# Designing a minibinder for the strand and helix of a STAS domain

An arginine on a target helix was the most distinctive residue of this site. In the starting model it lay against an alanine and a valine of the binder while pairing its charge with a binder aspartate. The target was a STAS domain-containing protein from unclassified Armatimonadota, and the binder was a 66-residue minibinder.

Target sequence: MSRQGDSCFEIRLRNAEGIPIVQVVGNMTRAALKTVRLILERLASAGHYHVVLNIERVHNINWKLLTGLAGAVRSIRQHYGVVDLVPSRENVQELLQADRIGRLFRISLSERHAISRIKKLPRPPDKVSDTSARLK

Starting binder: MTEEELIAALVDRFASGADEDVELVIRVYGDDPDDPWWEFEADDDTVIFRKRNGQLVILAPRRRPQ

The predicted pose of the binder on its target:
Amino acid sequence: MSRQGDSCFEIRLRNAEGIPIVQVVGNMTRAALKTVRLILERLASAGHYHVVLNIERVHNINWKLLTGLAGAVRSIRQHYGVVDLVPSRENVQELLQADRIGRLFRISLSERHAISRIKKLPRPPDKVSDTSARLK
Amino acid sequence: MTEEELIAALVDRFASGADEDVELVIRVYGDDPDDPWWEFEADDDTVIFRKRNGQLVILAPRRRPQ
């Protein structure tokens, strides 16, 4: 508990092989959840319906807070997408036994595995992970 | 500028990037959604925002070499 007395979290947005990776590090507080929800909603609005949510480095997971993402996740699934959840190895067993979480998220044992599984899915016709050269 | 507008702009910049190795880092301090401290880091650039009374205040960009 010793981070300068502040509750602190970090979200890393990465692009891996055209797949958005939302990685959360630290505590999954209500503020962290709100930020993740907004990111997922915006990704969906931009046509990104295959997303990895990596929480391998989240220490004290409150599974009830994860259900707070239900609206964003269901919106993605309505577009034939998936949010692939990657938990820490210490937490994966509890997550797999939480029926509500398994109904919302697909669960992968590693980020590499999640990427591999997503690459096997049909993609929407949109330019979800297109290479855009607008660097100016 | 609202928190939602900032996140939308960041996601749009991230999603339109062509590079596979691009990583954007958002660090948020504090539990109170009305008083968050935001850092945004991309490549060598770091932009720090502070939300105060529903308004994001941009701190001078910094080099955050960590």

All structures and changes in binding described here were computed predictions, and none was measured experimentally.

That arginine was target R42. The binder's first helix lay against it and the nearby target residues L38, I39 and L43. Alongside, the binder's first strand paired with a target strand, with backbone hydrogen bonds from binder L24, I26 and V28 to target L13, I11 and F9, respectively. Each variant was made from the running best and compared with it.

## The loop between helix and strand

The replacement G17F, in the loop after the binder's first helix, was predicted to leave binding about the same. The glycine had no stable contact with the target, and the phenylalanine only grazed target N15. Elsewhere, binder W37 picked up target M1, while binder I7 lost target T35. The ring apparently found no pocket to fill, and it was not kept.

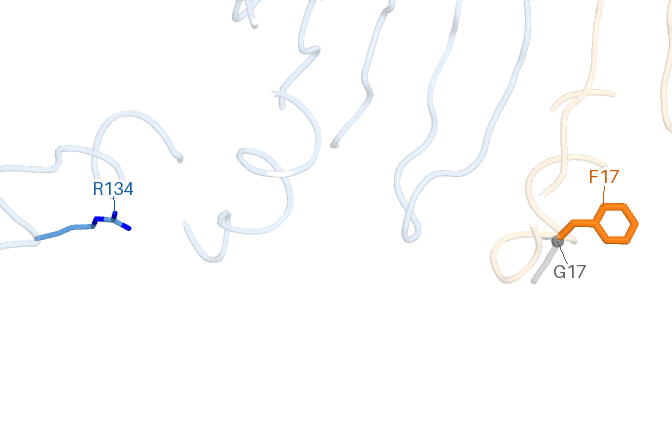
G17F with target R134, showing the old side chain in gray, the new one in orange and the target's residues in blue. These views use one predicted model apiece and draw its polar contacts as dashes; the text counts only contacts that most of the models share.

E23T, further along the loop, also made no appreciable difference to predicted binding. The glutamate had rested against target R12 and R14 and formed a salt bridge with R12, whereas threonine retained only the R14 contact. That salt bridge therefore seemed dispensable, at least with threonine here. The starting design remained the running best.

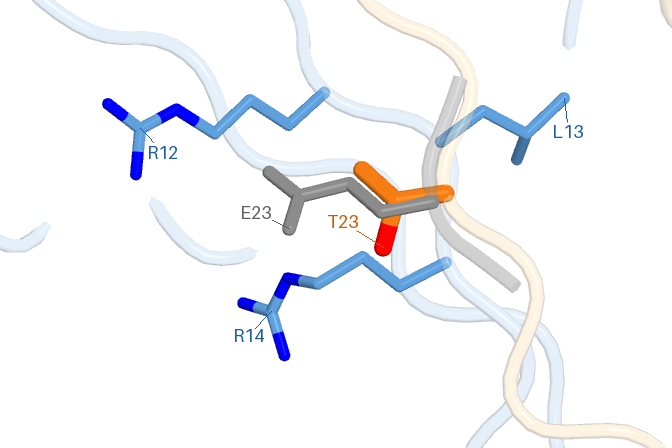
E23T with target R12, L13 and R14.

## The binder's first helix

A15S in the helix, combined with G30A in the loop after the first strand, was predicted to impair binding. Binder A15 had only brushed target H48, as binder G30 had target S7. The variant could not be placed reliably on the target, so there were no new contacts to interpret, and neither replacement could be singled out.

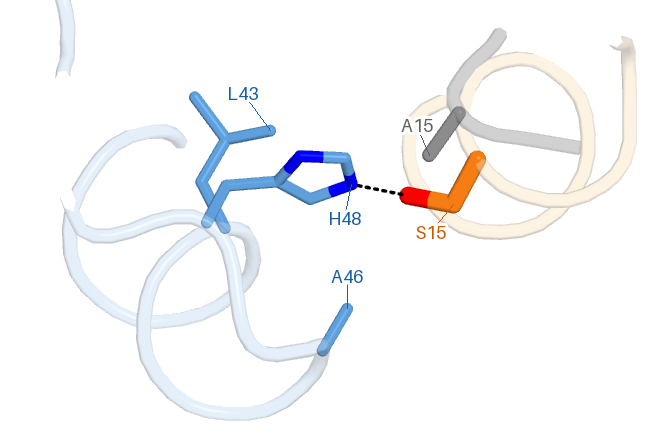
A15S with target L43, A46 and H48.

E4R near the start of the helix, combined with I58K in the fourth strand, was predicted to improve binding. The arginine lay against target L38, as the glutamate had, and added a salt bridge to target E41. Position 58 had no lasting target contact as either residue. Offering a positive charge to a target acid was a plausible source of the gain, but the replacements were never tested separately. Both were carried forward.

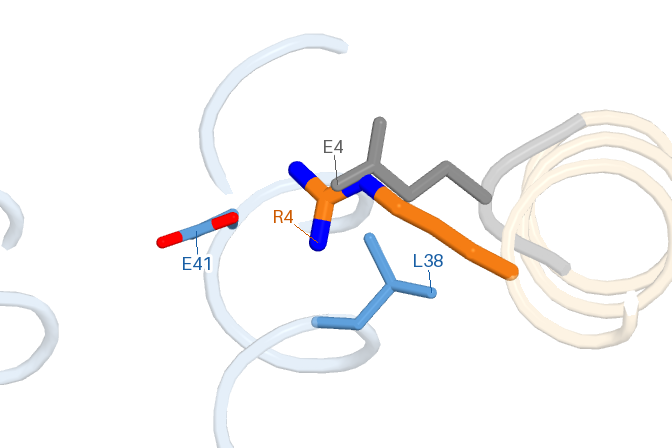
E4R with target L38 and E41.

A15S alone, on this new running best, impaired predicted binding. In this background binder A15 made a hydrogen bond to target H48 through its backbone. Serine also hydrogen-bonded to H48, and binder F14 gained a contact with target P20, so the contacts did not explain the loss. Possibly the hydroxyl was costly to bury where a methyl group fitted.

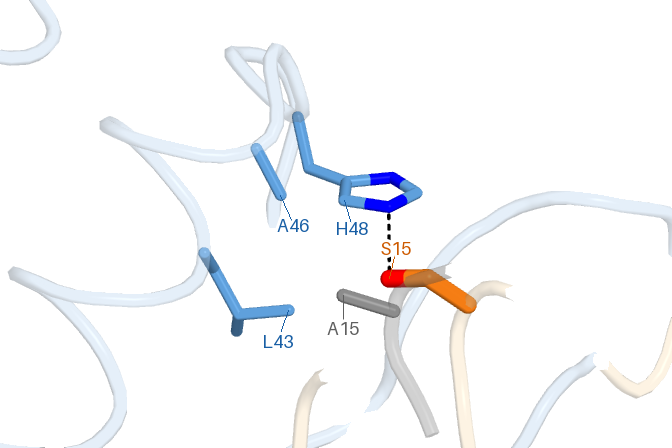
A15S beside target L43, A46 and H48.

The helix replacements I7M and D12A were together predicted to impair binding. Binder I7 had touched target L38, and the longer methionine reached target I39 and R42 as well. Alanine at position 12, however, gave up the salt bridge to R42. Binder R4 also lost its contact with target L38, and binder K51 came near the like charge of target K34. The missing salt bridge was a reasonable suspect, although the methionine could have contributed.

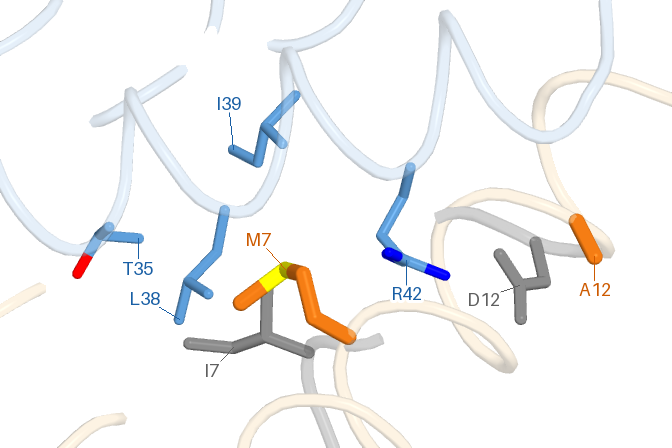
I7M and D12A with target T35, L38, I39 and R42.

With I7S, binding was predicted to be severely impaired. The isoleucine had made a nonpolar contact with target L38, and the serine variant had no dependable binding position. A small polar side chain probably could not cover this hydrophobic part of the target helix, and it may also have supported the binder's own fold less well.

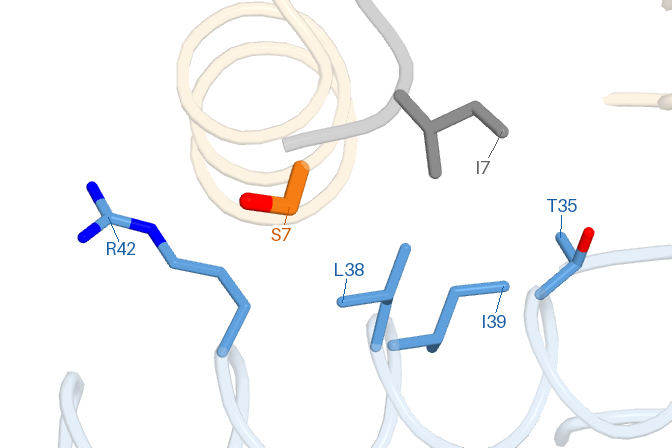
I7S with target T35, L38, I39 and R42.

## The paired strands

A variant carrying I26H and V28F in the binder's first strand was predicted to impair binding. Binder I26 had made backbone hydrogen bonding with target I11, while binder V28 both bonded to target F9 and leaned against it. No trustworthy arrangement emerged for the new complex. Beta-branched residues such as isoleucine and valine favor strands, so exchanging both for rings may have disturbed the pairing, though their separate effects were unknown.

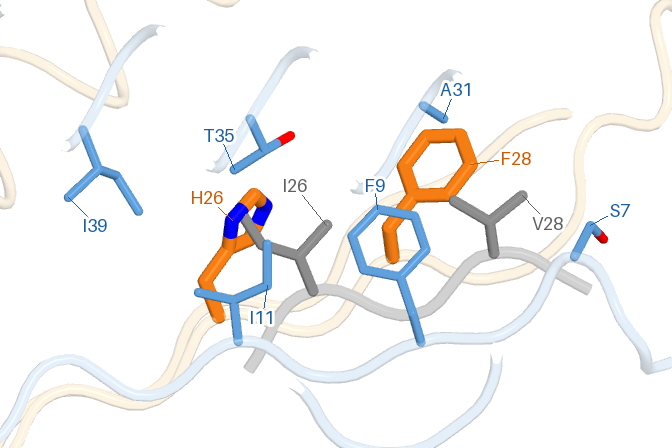
I26H and V28F with target S7, F9, I11, A31, T35 and I39.

V28P impaired modelled binding too. Where valine had paired with target F9, the proline variant could not be docked with confidence. Proline lacks a backbone amide hydrogen and restricts the chain's shape, which likely made it a poor fit for a paired strand.

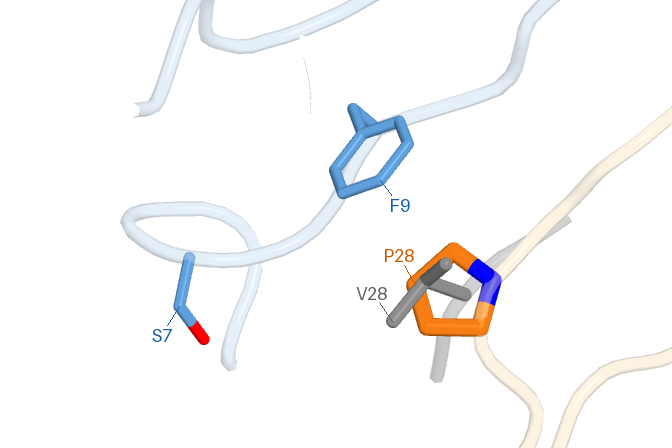
V28P with target S7 and F9.

## The polar rim

Back on the helix, D12E was predicted to impair binding. The aspartate had formed the salt bridge with target R42, and with glutamate the binder's placement became uncertain. Because the charge was unchanged, the result suggested that side-chain length and geometry mattered here.

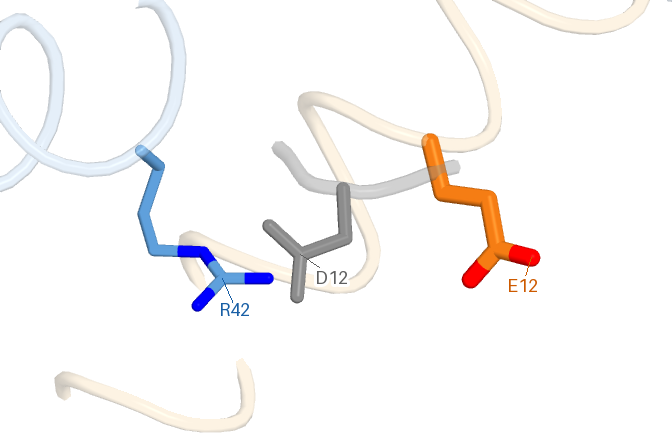
D12E with target R42.

The charge reversal D31K, in the loop after the first strand, also impaired computed binding. Binder D31 had no consistent target contact, and the lysine variant gave no reliable model of the complex. The contacts left this result unexplained.

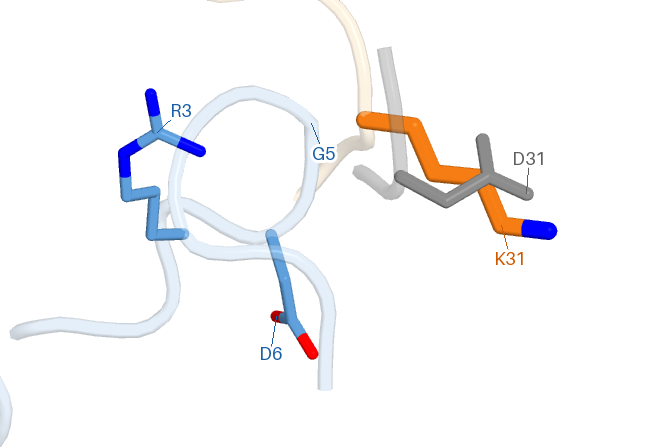
D31K with target R3, G5 and D6.

For A15K in the helix, the prediction was impaired binding. The alanine's backbone hydrogen bond to target H48 disappeared, and lysine found no stable partner in exchange. Binder K51 also sat near target K34. Taken with the serine result, this suggested that position 15 preferred a small nonpolar residue.

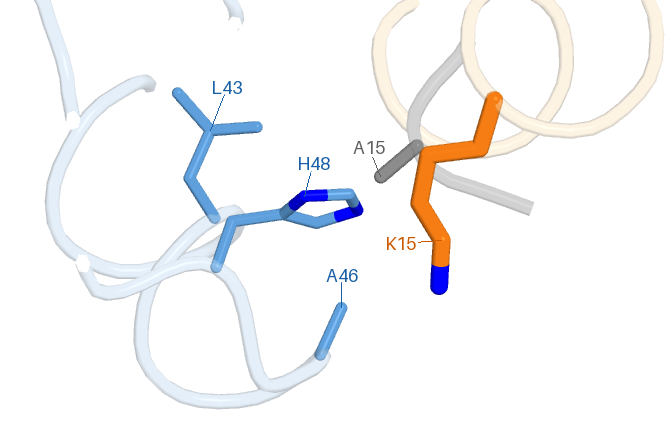
A15K with target L43, A46 and H48.

E23Q, just before the binder's first strand, was predicted to impair binding. Glutamine kept the contact with target R14 but lacked the charge for a salt bridge with target R12, and binder K51 again approached target K34. The lost charge could hardly be the whole explanation, since threonine had been tolerated here in the starting design.

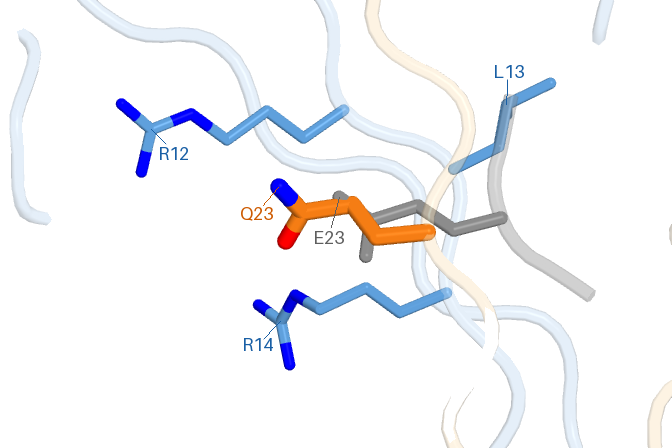
E23Q with target R12, L13 and R14.

E23M at the same position likewise impaired predicted binding. Methionine lay along target R12 and R14, trading the salt bridge for packing, and binder K51 was again close to target K34. Covering the arginines with a flexible nonpolar chain apparently did not make up for what the replacement cost.

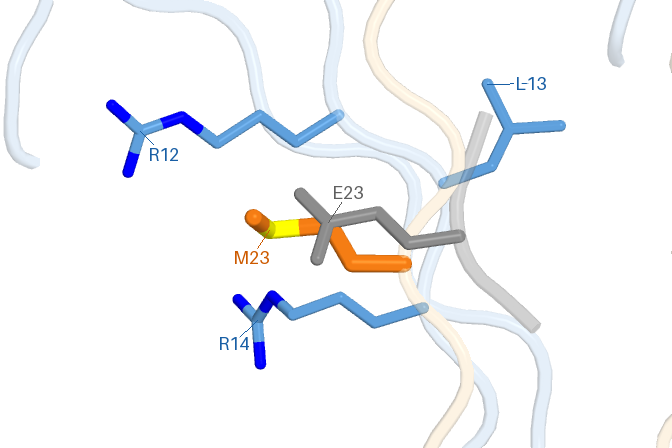
E23M with target R12, L13 and R14.

## Around target L13 and along its strand

V11L, in the binder's helix, was predicted to impair binding. The valine had nestled among target L13, I39, R42 and L43, where the target's strand and helix meet. Leucine lost L43, and the binder shifted, bringing its P33 against target A31 and its K51 near target K34. The pocket seemed too tight to accept even one more carbon without moving the binder.

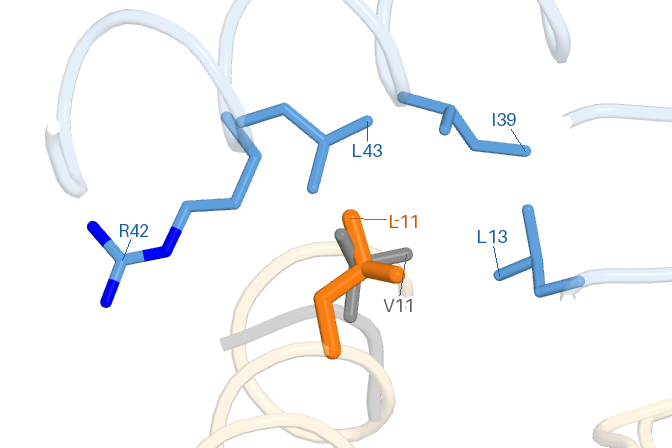
V11L with target L13, I39, R42 and L43.

The loop replacement E23L impaired binding in the prediction. Like methionine, leucine rested on target R12 and R14 with no salt bridge. Binder F14 gained target P20, and binder K51 neared target K34. Every longer uncharged residue tried at position 23 had thus fared worse than glutamate, while the short threonine had matched it on an earlier background. The contacts did not resolve that difference.

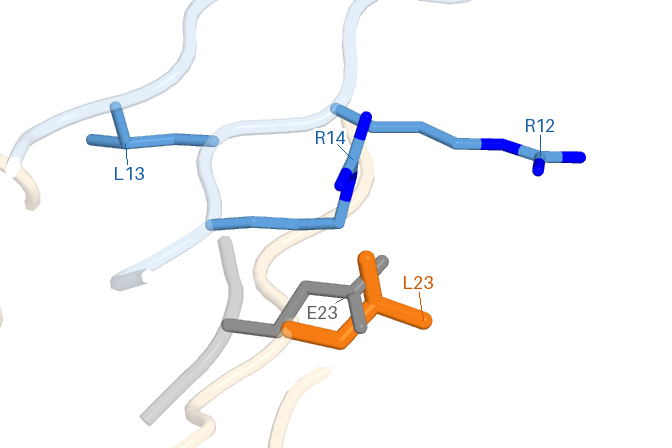
E23L with target R12, L13 and R14.

At the start of the binder's first strand, L24W was predicted to impair binding. Tryptophan preserved the backbone hydrogen bonding to target L13 but lost the leucine's packing against that residue. Binder R4 also lost target L38, while binder F14 gained target P20 and binder K51 approached target K34. The indole was probably too bulky to sit where leucine had.

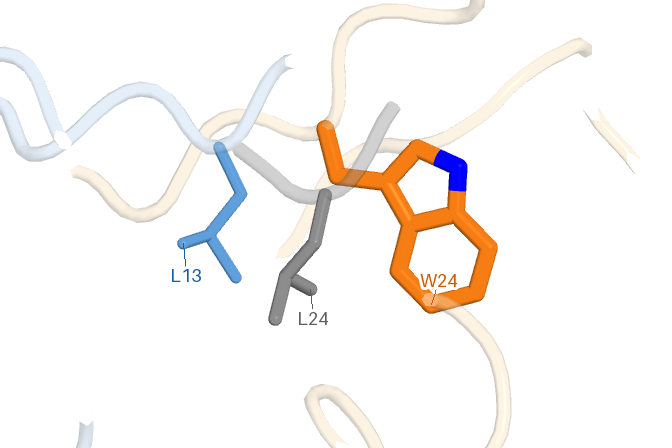
L24W with target L13.

In the loop leading to that strand, E20P was predicted to improve binding. Glutamate and proline each only skimmed target N15, and the salt bridge from binder R4 to target E41 was lost, so the contacts did not account for the gain. Proline may have stiffened the loop in a useful shape, or removing a negative charge may have helped. E20P joined the running best.

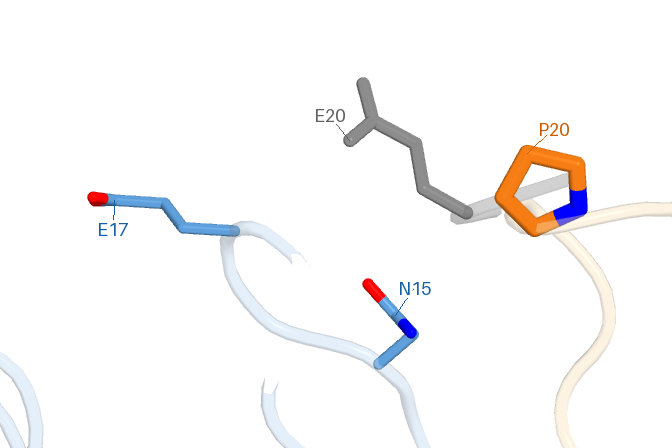
E20P with target N15 and E17.

V25T, within the first strand, improved predicted binding and was kept. Valine had touched target E10 and R12, whereas threonine touched only E10. Binder V28 added backbone hydrogen bonding to target C8, binder Y29 settled against target D6, and binder R4 regained its salt bridge with target E41. Binder R27 was also no longer close to the like charge of target R12. Against this, binder V11 lost target L43, and binder E23 lost its salt bridge with target R12. Threonine retains valine's strand-favoring branch while adding a hydroxyl, which plausibly suited this charged face of the target.

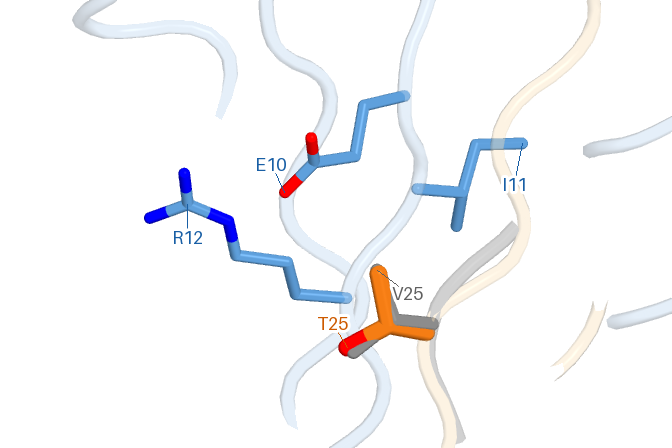
V25T with target E10, I11 and R12.

## What this target wants from a binder

The overall best design carried E4R, E20P, V25T and I58K. Its predicted binding was greatly improved over the start, and its interface was modelled with confidence.

Final binder: MTERELIAALVDRFASGADPDVELTIRVYGDDPDDPWWEFEADDDTVIFRKRNGQLVKLAPRRRPQ

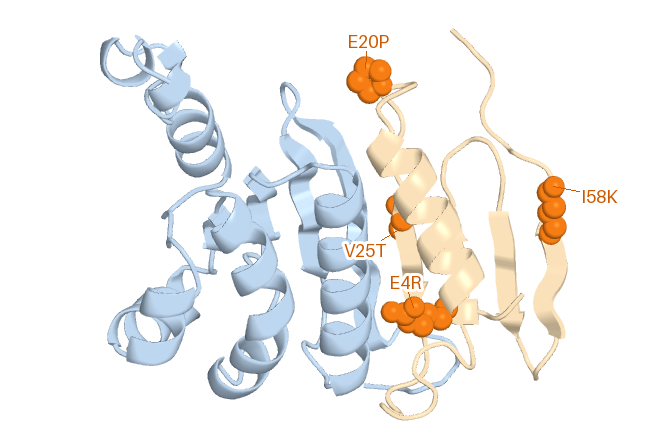
The whole final complex, with the target in pale blue, the binder in pale orange and the side chains that differ from the start as orange spheres.

The predictions favored a binder strand paired with the target from C8 to L13, through the backbones of binder L24, I26 and V28. Leucine suited position 24, and the beta-branched residues at 26 and 28 were best retained. Between them, binder T25 and R27 offered polar and positive side chains to target E10. In the final model the following loop extended the interface, with binder Y29 on target D6 and S7, binder P33 and P36 on target R30 and A31, and binder W37 on target T35 and L38.

On the binder's helix, the predictions favored closely fitted nonpolar residues: isoleucine at 7 against target L38, valine at 11 between target L13 and I39, and alanine at 15 beside target H48. Binder A8 and F14 also made contacts but were never varied. Aspartate at 12 was the preferred partner for target R42, and arginine at 4, tested only together with lysine at 58, complemented target E41. In the loop before the strand, proline was favored at 20, and glutamate or possibly threonine at 23.

The predictions disfavored proline or bulky rings at the paired strand positions, serine at 7, a larger residue at 11 or 15, a longer acid at 12, long uncharged residues at 23, and lysine at 31. Added contacts alone were a poor guide, since several variants gained them while their predicted binding fell.